The target is ribosome-binding factor A from Alphaproteobacteria, a protein that helps the small ribosomal subunit mature. The site combines helices, strands and loops, and the binder is a helical miniprotein of 63 residues.

Target sequence: MAAGRWESARKYRVGRAVQEALAHVLAGDSLRDPVLREANVTVLEVRMSPDLRRADVFILPFGTDRADAPAELLEHLVRAAPYLAGAVARQARLRYAPKLHFRLDQQLDRAADVDRLLDAPSPVDAA

Starting binder: MEERYYRAVLIQAINTYRRLKRRGKSSEEIEEIIRKQLEVAKKSGIITSEEMEEILREVRKIQ

Folding the sequences together gives this model.
Amino acid sequence: MAAGRWESARKYRVGRAVQEALAHVLAGDSLRDPVLREANVTVLEVRMSPDLRRADVFILPFGTDRADAPAELLEHLVRAAPYLAGAVARQARLRYAPKLHFRLDQQLDRAADVDRLLDAPSPVDAA
Amino acid sequence: MEERYYRAVLIQAINTYRRLKRRGKSSEEIEEIIRKQLEVAKKSGIITSEEMEEILREVRKIQ
Repeated sequence: MAAGRWESARKYRVGRAVQEALAHVLAGDSLRDPVLREANVTVLEVRMSPDLRRADVFILPFGTDRADAPAELLEHLVRAAPYLAGAVARQARLRYAPKLHFRLDQQLDRAADVDRLLDAPSPVDAA
Repeated sequence: MEERYYRAVLIQAINTYRRLKRRGKSSEEIEEIIRKQLEVAKKSGIITSEEMEEILREVRKIQ
């Protein structure tokens, strides 16, 4: 019980460090992907796994007024994930580069992501 | 209104401003881009109208 609490606090502290490092990397000019270089990405929250090897990265789905632009951005982030993980680990001075799992986050979608994965596909995901 | 959301949106707005400024966009063009981003965050309930205006004020200080 008590050990789980201070491990949880460490997990949250590392998550915030990853969040800030990732925001810094995405704002820089080191990315080669033109979609990522031009993107206006907000890293809303990073949730670390207990062993700190996985980071669930919630990004805010906005940018342009096109509804499909956030999904396109997500695809490019997923393709870049191994590079971003290394850059983040260096920026945040992590022992291990965590595996980055990007998710689109709207307040309702973040709360509902677990339910949709466990229940039924959304109309968009049912295809 | 949660401080983690406000902080994340503020950090990204500042980083967006600096990036676009480096690329030669005018301050007025950059602010319009950031305003559109913040409207999305506001409509999603991530920030309040007051927080959106506070972020815009912080961005203007960079100029």

All structures and outcomes here are model predictions, untested by experiment. Each variant makes replacements in the best binder so far, the incumbent, and is compared with it.

## Variant 1

Problem: Is Q12A, in the binder's first helix, worth pursuing for binding?

Solution: Not here; predicted binding is about unchanged. Q12 hydrogen-bonds to the backbone of target V41 and rests against V41 and T42. Alanine keeps only the T42 contact, and binder Q37 loses its hydrogen bond to target N40. These bonds appear dispensable. The starting design remains the incumbent.

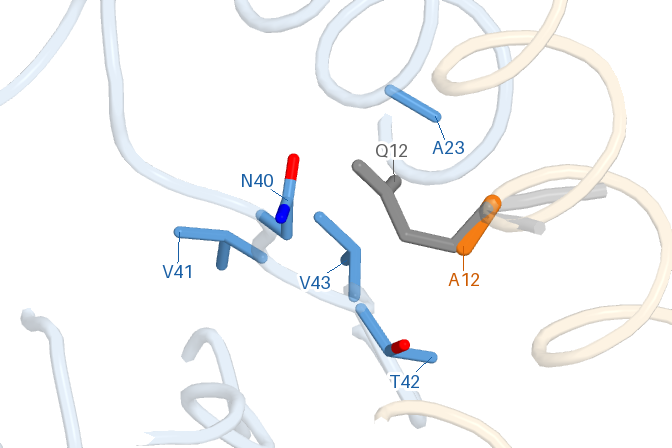
Q12A near target V41 and T42, with the old side chain gray, the new one orange and target residues blue. In every panel, a dashed line is a polar contact in that particular model; the text goes by what most predictions agree on, which may be fewer bonds.

## Variant 2

Problem: Give a verdict on A8L with Q37L: tighter, looser or the same?

Solution: Looser, by prediction, with no reliable placement on the target. First-helix A8 sits against target L44, while second-helix Q37 bonds to target N40 and touches F62. Leucine may crowd the first spot and cannot hydrogen-bond at the second.

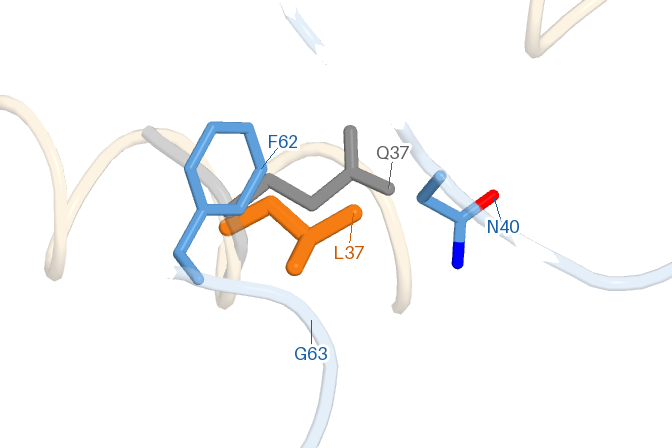
Q37L, overlaid on the incumbent's pose, near target N40 and F62.

## Variant 3

Problem: What would you expect I11L, R19K and V40Y to do to binding?

Solution: Strengthen it, the model predicts. In the first helix, R19 only grazes the target, whereas K19 hydrogen-bonds to target N40 and the backbones of R37 and A39. Lysine's amine plausibly suits this cluster of loop oxygens. In the second helix, V40 touches target F62, while Y40 lies against L60. Position 11 still just brushes target A23.

Binder Y5 gains a hydrogen bond to target E45, although binder R7, A8 and Q37 lose interactions. The three replacements share the credit and enter the new incumbent.

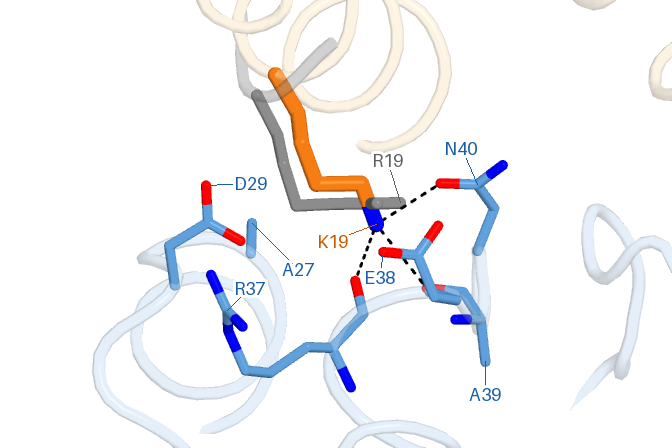
R19K near target R37, A39 and N40.

## Variant 4

Problem: Is the combination Q12M, R22L and R23I worth pursuing?

Solution: No; predicted binding is far worse, and no dependable pose emerges. First-helix R22 and R23 form salt bridges with target D29, and R23 also with E38. Hydrophobic side chains cannot pair with these acids, a likely cause. Methionine also forfeits Q12's bond to target V41.

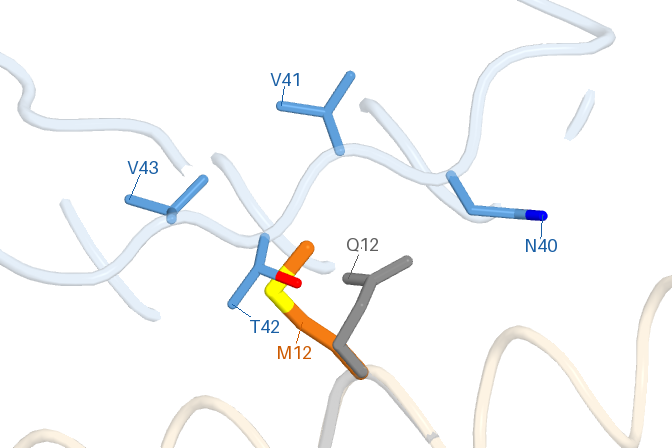
Q12M, overlaid on the incumbent's pose, near target V41 and T42.

## Variant 5

Problem: Tighter, looser or the same with K19E and R22N?

Solution: Looser in the model, which cannot place the binder with confidence. Glutamate cannot donate K19's hydrogen bonds, and asparagine gives up R22's salt bridge to target D29. This acidic loop probably favors positive partners.

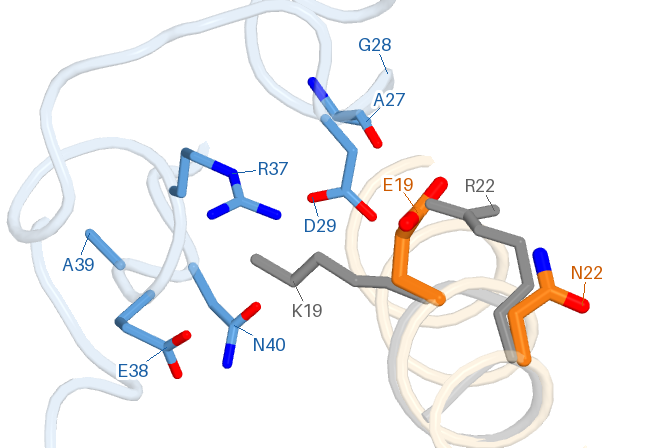
K19E and R22N, overlaid on the incumbent's pose, near target D29, R37, A39 and N40.

## Variant 6

Problem: How would you expect A8I, V9S and R23N to affect binding?

Solution: They are predicted to weaken it, leaving the pose uncertain. First-helix A8 and V9 lie at the fringe of target T42 and L44. Branched isoleucine may fit poorly there, and N23 lacks the charge to pair with target D29 and E38. The effects cannot be separated.

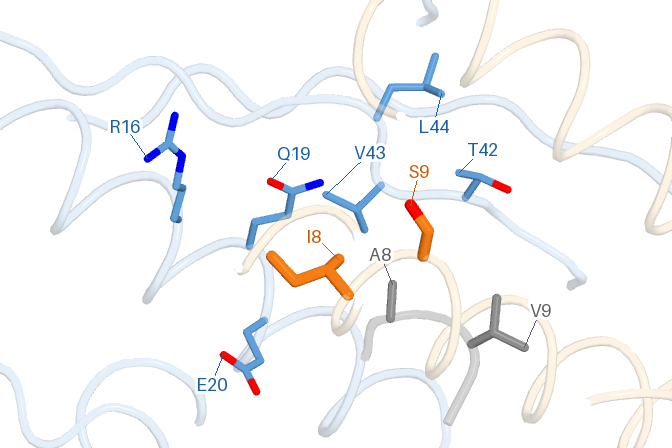
A8I and V9S near target T42, V43 and L44.

## Variant 7

Problem: Is I33V worth pursuing for binding?

Solution: No; the prediction hardly moves. Second-helix I33 has no lasting target contact, and valine merely skims target N40, so little seems at stake. Binder A8 regains contact with target L44, but the incumbent stays.

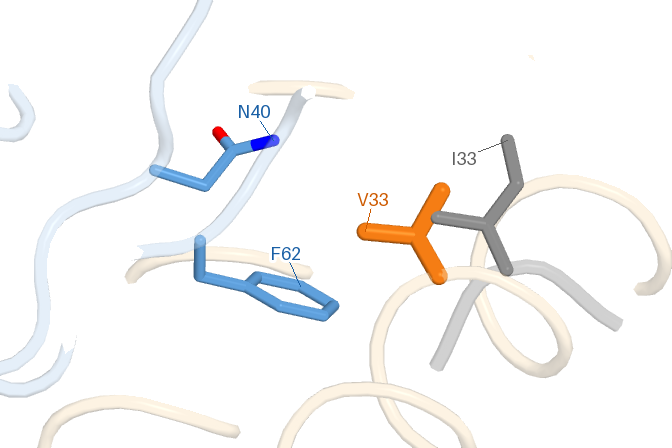
I33V near target N40 and F62.

## Variant 8

Problem: Give a verdict on E2S with K36G: tighter, looser or the same?

Solution: About the same, as computed. Neither position 2, in the binder's opening loop, nor 36, in its second helix, holds a target contact before or after, which presumably explains the tolerance.

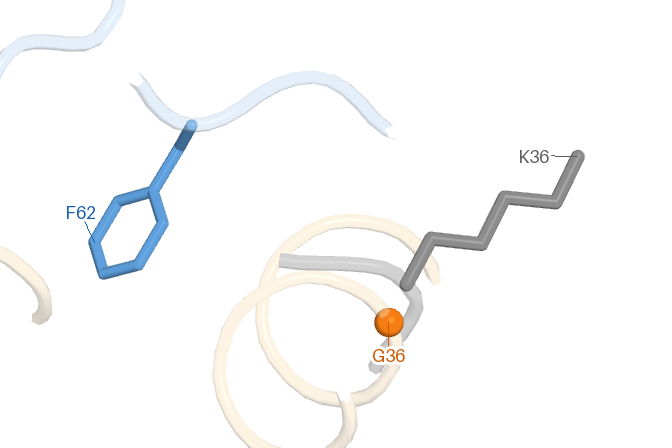
K36G with target F62.

## Variant 9

Problem: What would you expect N15L and K43R to do to binding?

Solution: Strengthen it greatly, according to the model. First-helix N15 touches only target A27; leucine spreads across A23, H24 and A27. Binder L11 also settles against target E20 and A23, and A8 against L44, while T16 leaves target N40.

Second-helix position 43 makes no steady contact either way. Leucine covering the small alanines of the target helix is therefore the likelier cause, though it is not tested alone. Both replacements join the incumbent.

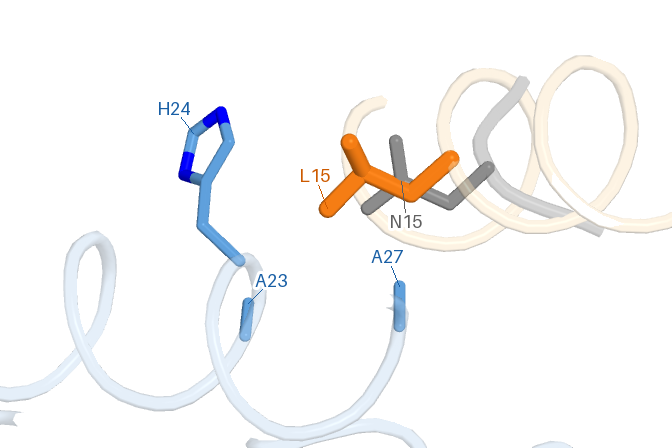
N15L near target A23, H24 and A27.

## Variant 10

Problem: Is the combination A8S, R23K and Y40F worth pursuing?

Solution: No; it is predicted to bind worse. S8 adds hydrogen bonds to target Q19 and the L44 backbone, and F40 still meets target L60 but not G63. K23 keeps the salt bridge to target E38 but drops arginine's bond to the R37 backbone. Binder L11 and K19 also lose packing. New hydrogen bonds alone do not ensure improvement.

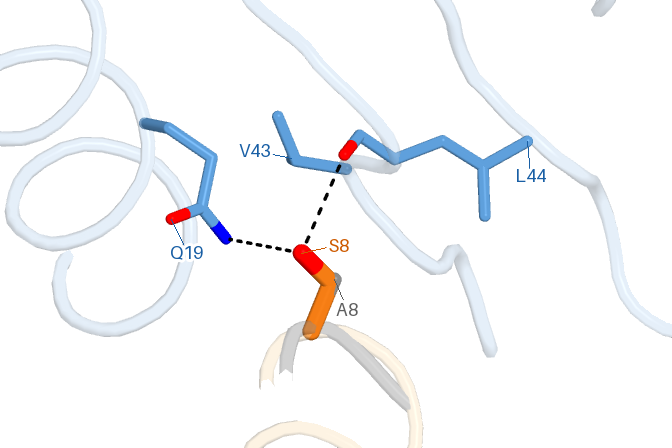
A8S near target Q19 and L44.

## Variant 11

Problem: Tighter, looser or the same with Y5R, R7K and I46R?

Solution: Looser, by prediction. First-helix Y5 rests on target L44 and bonds to E45. Arginine forms a salt bridge with E45 but abandons L44 and approaches the positive target R47. K7, like R7, sits near target R16. In the binder's loop, R46 keeps the L44 contact and pairs with target D105 and D109. Exposed salt bridges may repay too little for lost aromatic packing and added repulsion.

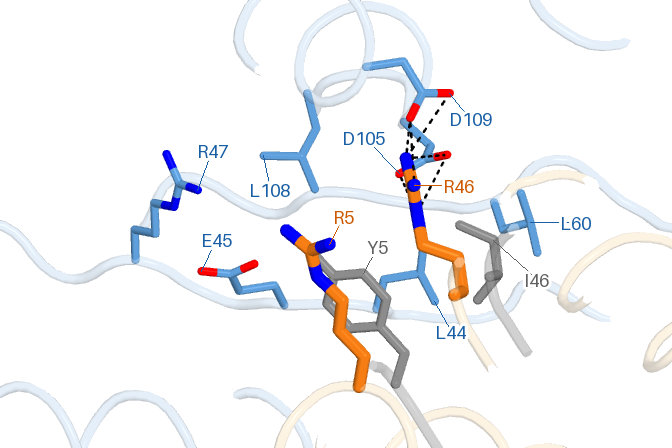
Y5R and I46R near target L44, E45, R47, D105 and D109.

## Variant 12

Problem: How would you expect K19G, R23W and I33V to affect binding?

Solution: They are predicted to weaken it severely, with no trustworthy pose. Glycine removes K19's bonds to target R37, A39 and N40, and tryptophan removes R23's salt bridge to target E38. I33V was neutral earlier, so suspicion falls on these two.

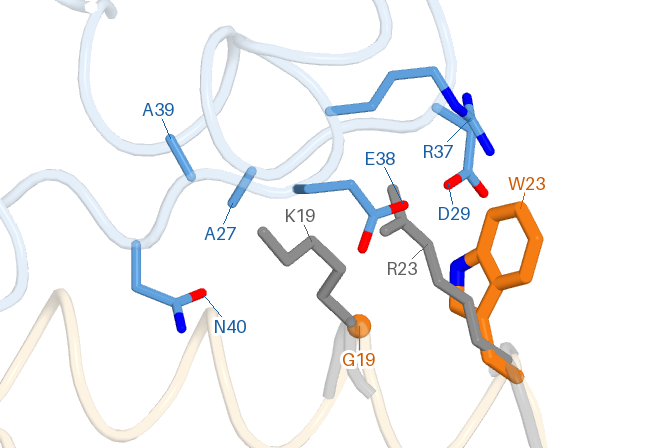
R23W and K19G, overlaid on the incumbent's pose, near target R37, E38, A39 and N40.

## Variant 13

Problem: Is L15F worth pursuing for binding?

Solution: No; predicted binding is far worse. Phenylalanine touches target A23, H24 and A27 just as leucine does, so the contacts do not explain the drop. The rigid ring may fit this surface badly.

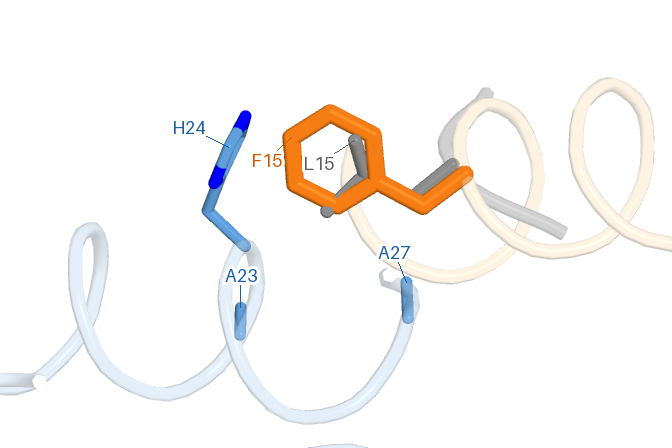
L15F near target A23, H24 and A27.

## Variant 14

Problem: Give a verdict on S44M: tighter, looser or the same?

Solution: About the same in the model. Second-helix S44 grazes target L60, and methionine grazes D105 instead. Binder R4 gains a salt bridge to target E45 but nears the like-charged R47. Position 44 seems peripheral, and the incumbent stands.

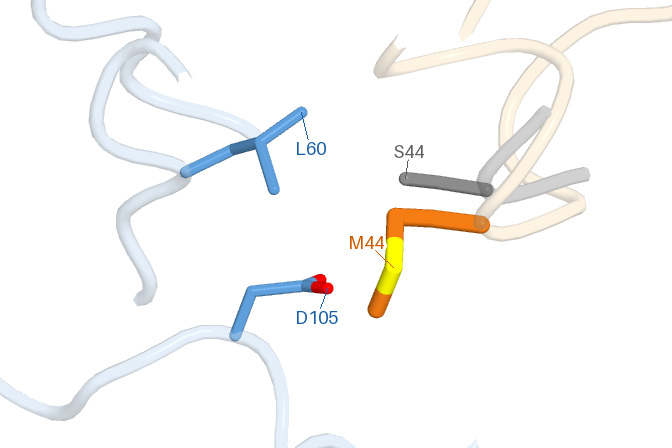
S44M near target L60 and D105.

## Variant 15

Problem: What would you expect L11A, R23T and Y40W to do to binding?

Solution: Weaken it sharply, by prediction, leaving no convincing pose. Alanine has less reach toward target E20 and A23, threonine cannot form a salt bridge with target E38, and tryptophan may crowd target L60 and G63. Any of these could contribute.

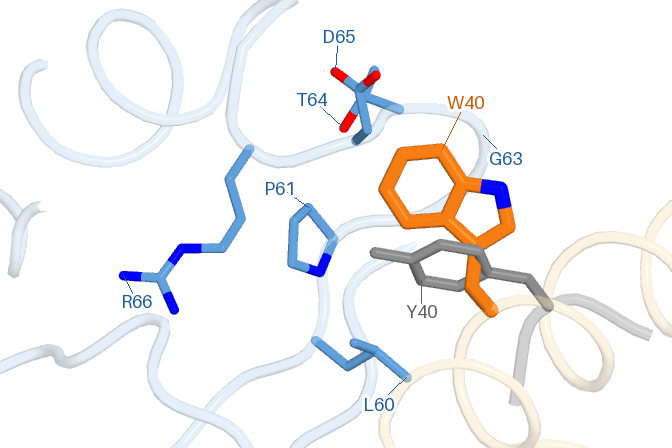
Y40W near target L60, P61 and G63.

## Variant 16

Problem: Is E3D with Q12M worth pursuing?

Solution: Not for binding, which is computed to be about unchanged. First-helix position 3 stays clear of the target. M12 keeps the contact with target T42 and loses those with V41. This tolerance suggests that the arginine replacements drove the result in variant 4.

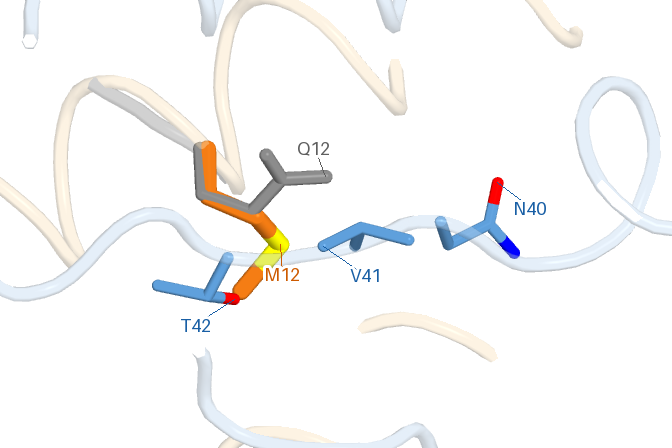
Q12M near target V41 and T42.

## Variant 17

Problem: Tighter, looser or the same with L11H?

Solution: Looser, the model says. L11 lies against target E20 and A23, whereas histidine only brushes E20. Binder L15 also loses target A27, though T16 regains N40. The more polar ring seems to disrupt packing shared by the two leucines.

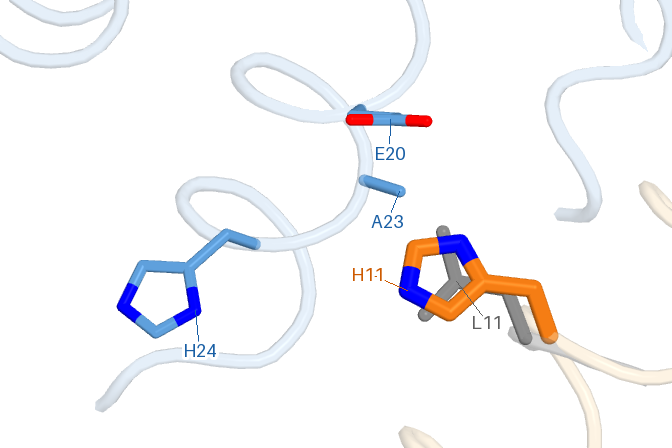
L11H near target E20, A23 and H24.

## Variant 18

Problem: How would you expect A8T, Y40V and I46M to affect binding?

Solution: They are predicted to weaken it greatly, and the binder shifts. T8 meets target Q19 instead of L44, V40 keeps target L60 but loses G63, and M46 stays on L44. Binder Y5 loses target L44 and E45, while L11 slides from target A23 to H24. New contacts from binder Q12 apparently cannot compensate.

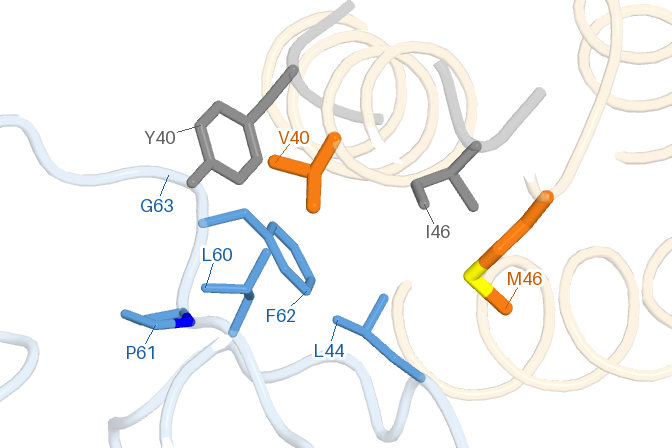
Y40V and I46M near target L44, L60 and G63.

## Variant 19

Problem: Is Q12A worth pursuing on the present incumbent?

Solution: Yes; it is predicted to bind better. Alanine again gives up target V41 and keeps T42, but now binder T16 gains contact with target N40. A smaller side chain may let the remodelled helix settle closer. A replacement that is neutral in one background can help in another, and this one is kept.

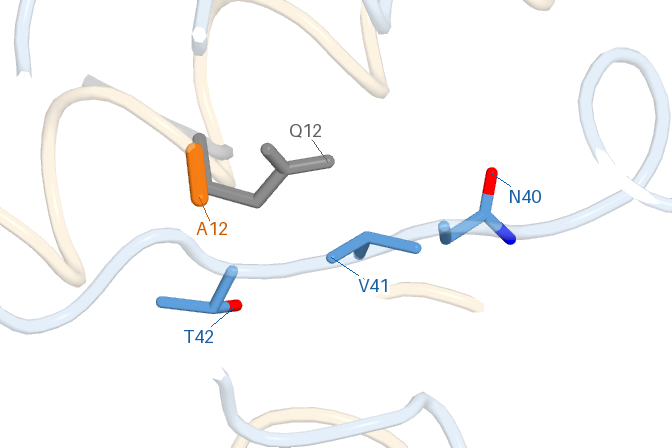
Q12A near target N40, V41 and T42.

## What the target wants

The best design is variant 19, which carries I11L, Q12A, N15L, R19K, V40Y and K43R. It has a confidently modelled interface and is predicted to bind far better than the starting design.

Final binder: MEERYYRAVLLAAILTYRKLKRRGKSSEEIEEIIRKQLEYAKRSGIITSEEMEEILREVRKIQ

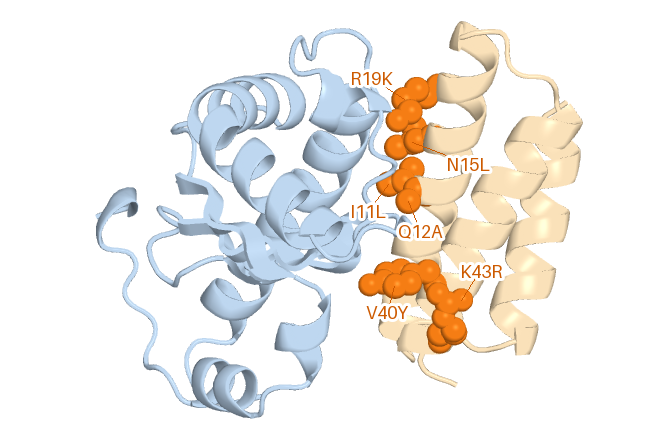
The final complex, with the target pale blue, the binder pale orange and side chains that differ from the start as orange spheres.

The predictions favor a first helix with leucines at 11 and 15 against target E20, A23, H24 and A27, and small alanines at 8 and 12 facing target L44 and T42. They favor K19 donating hydrogen bonds to the target's R37 to N40 stretch, with R22 and R23 pairing with target D29 and E38. Binder Y5 and I46 cover target L44, while Y40 meets target L60, and I33 and Q37 meet F62.

The clearest things to avoid are phenylalanine at binder position 15 and histidine at 11. Enlarging A8, removing positive charge at 19, 22 or 23, and replacing either tyrosine at 5 or 40 also accompany weaker predicted binding, though only in combinations. Binder positions 2, 3, 36 and 44 appear tolerant.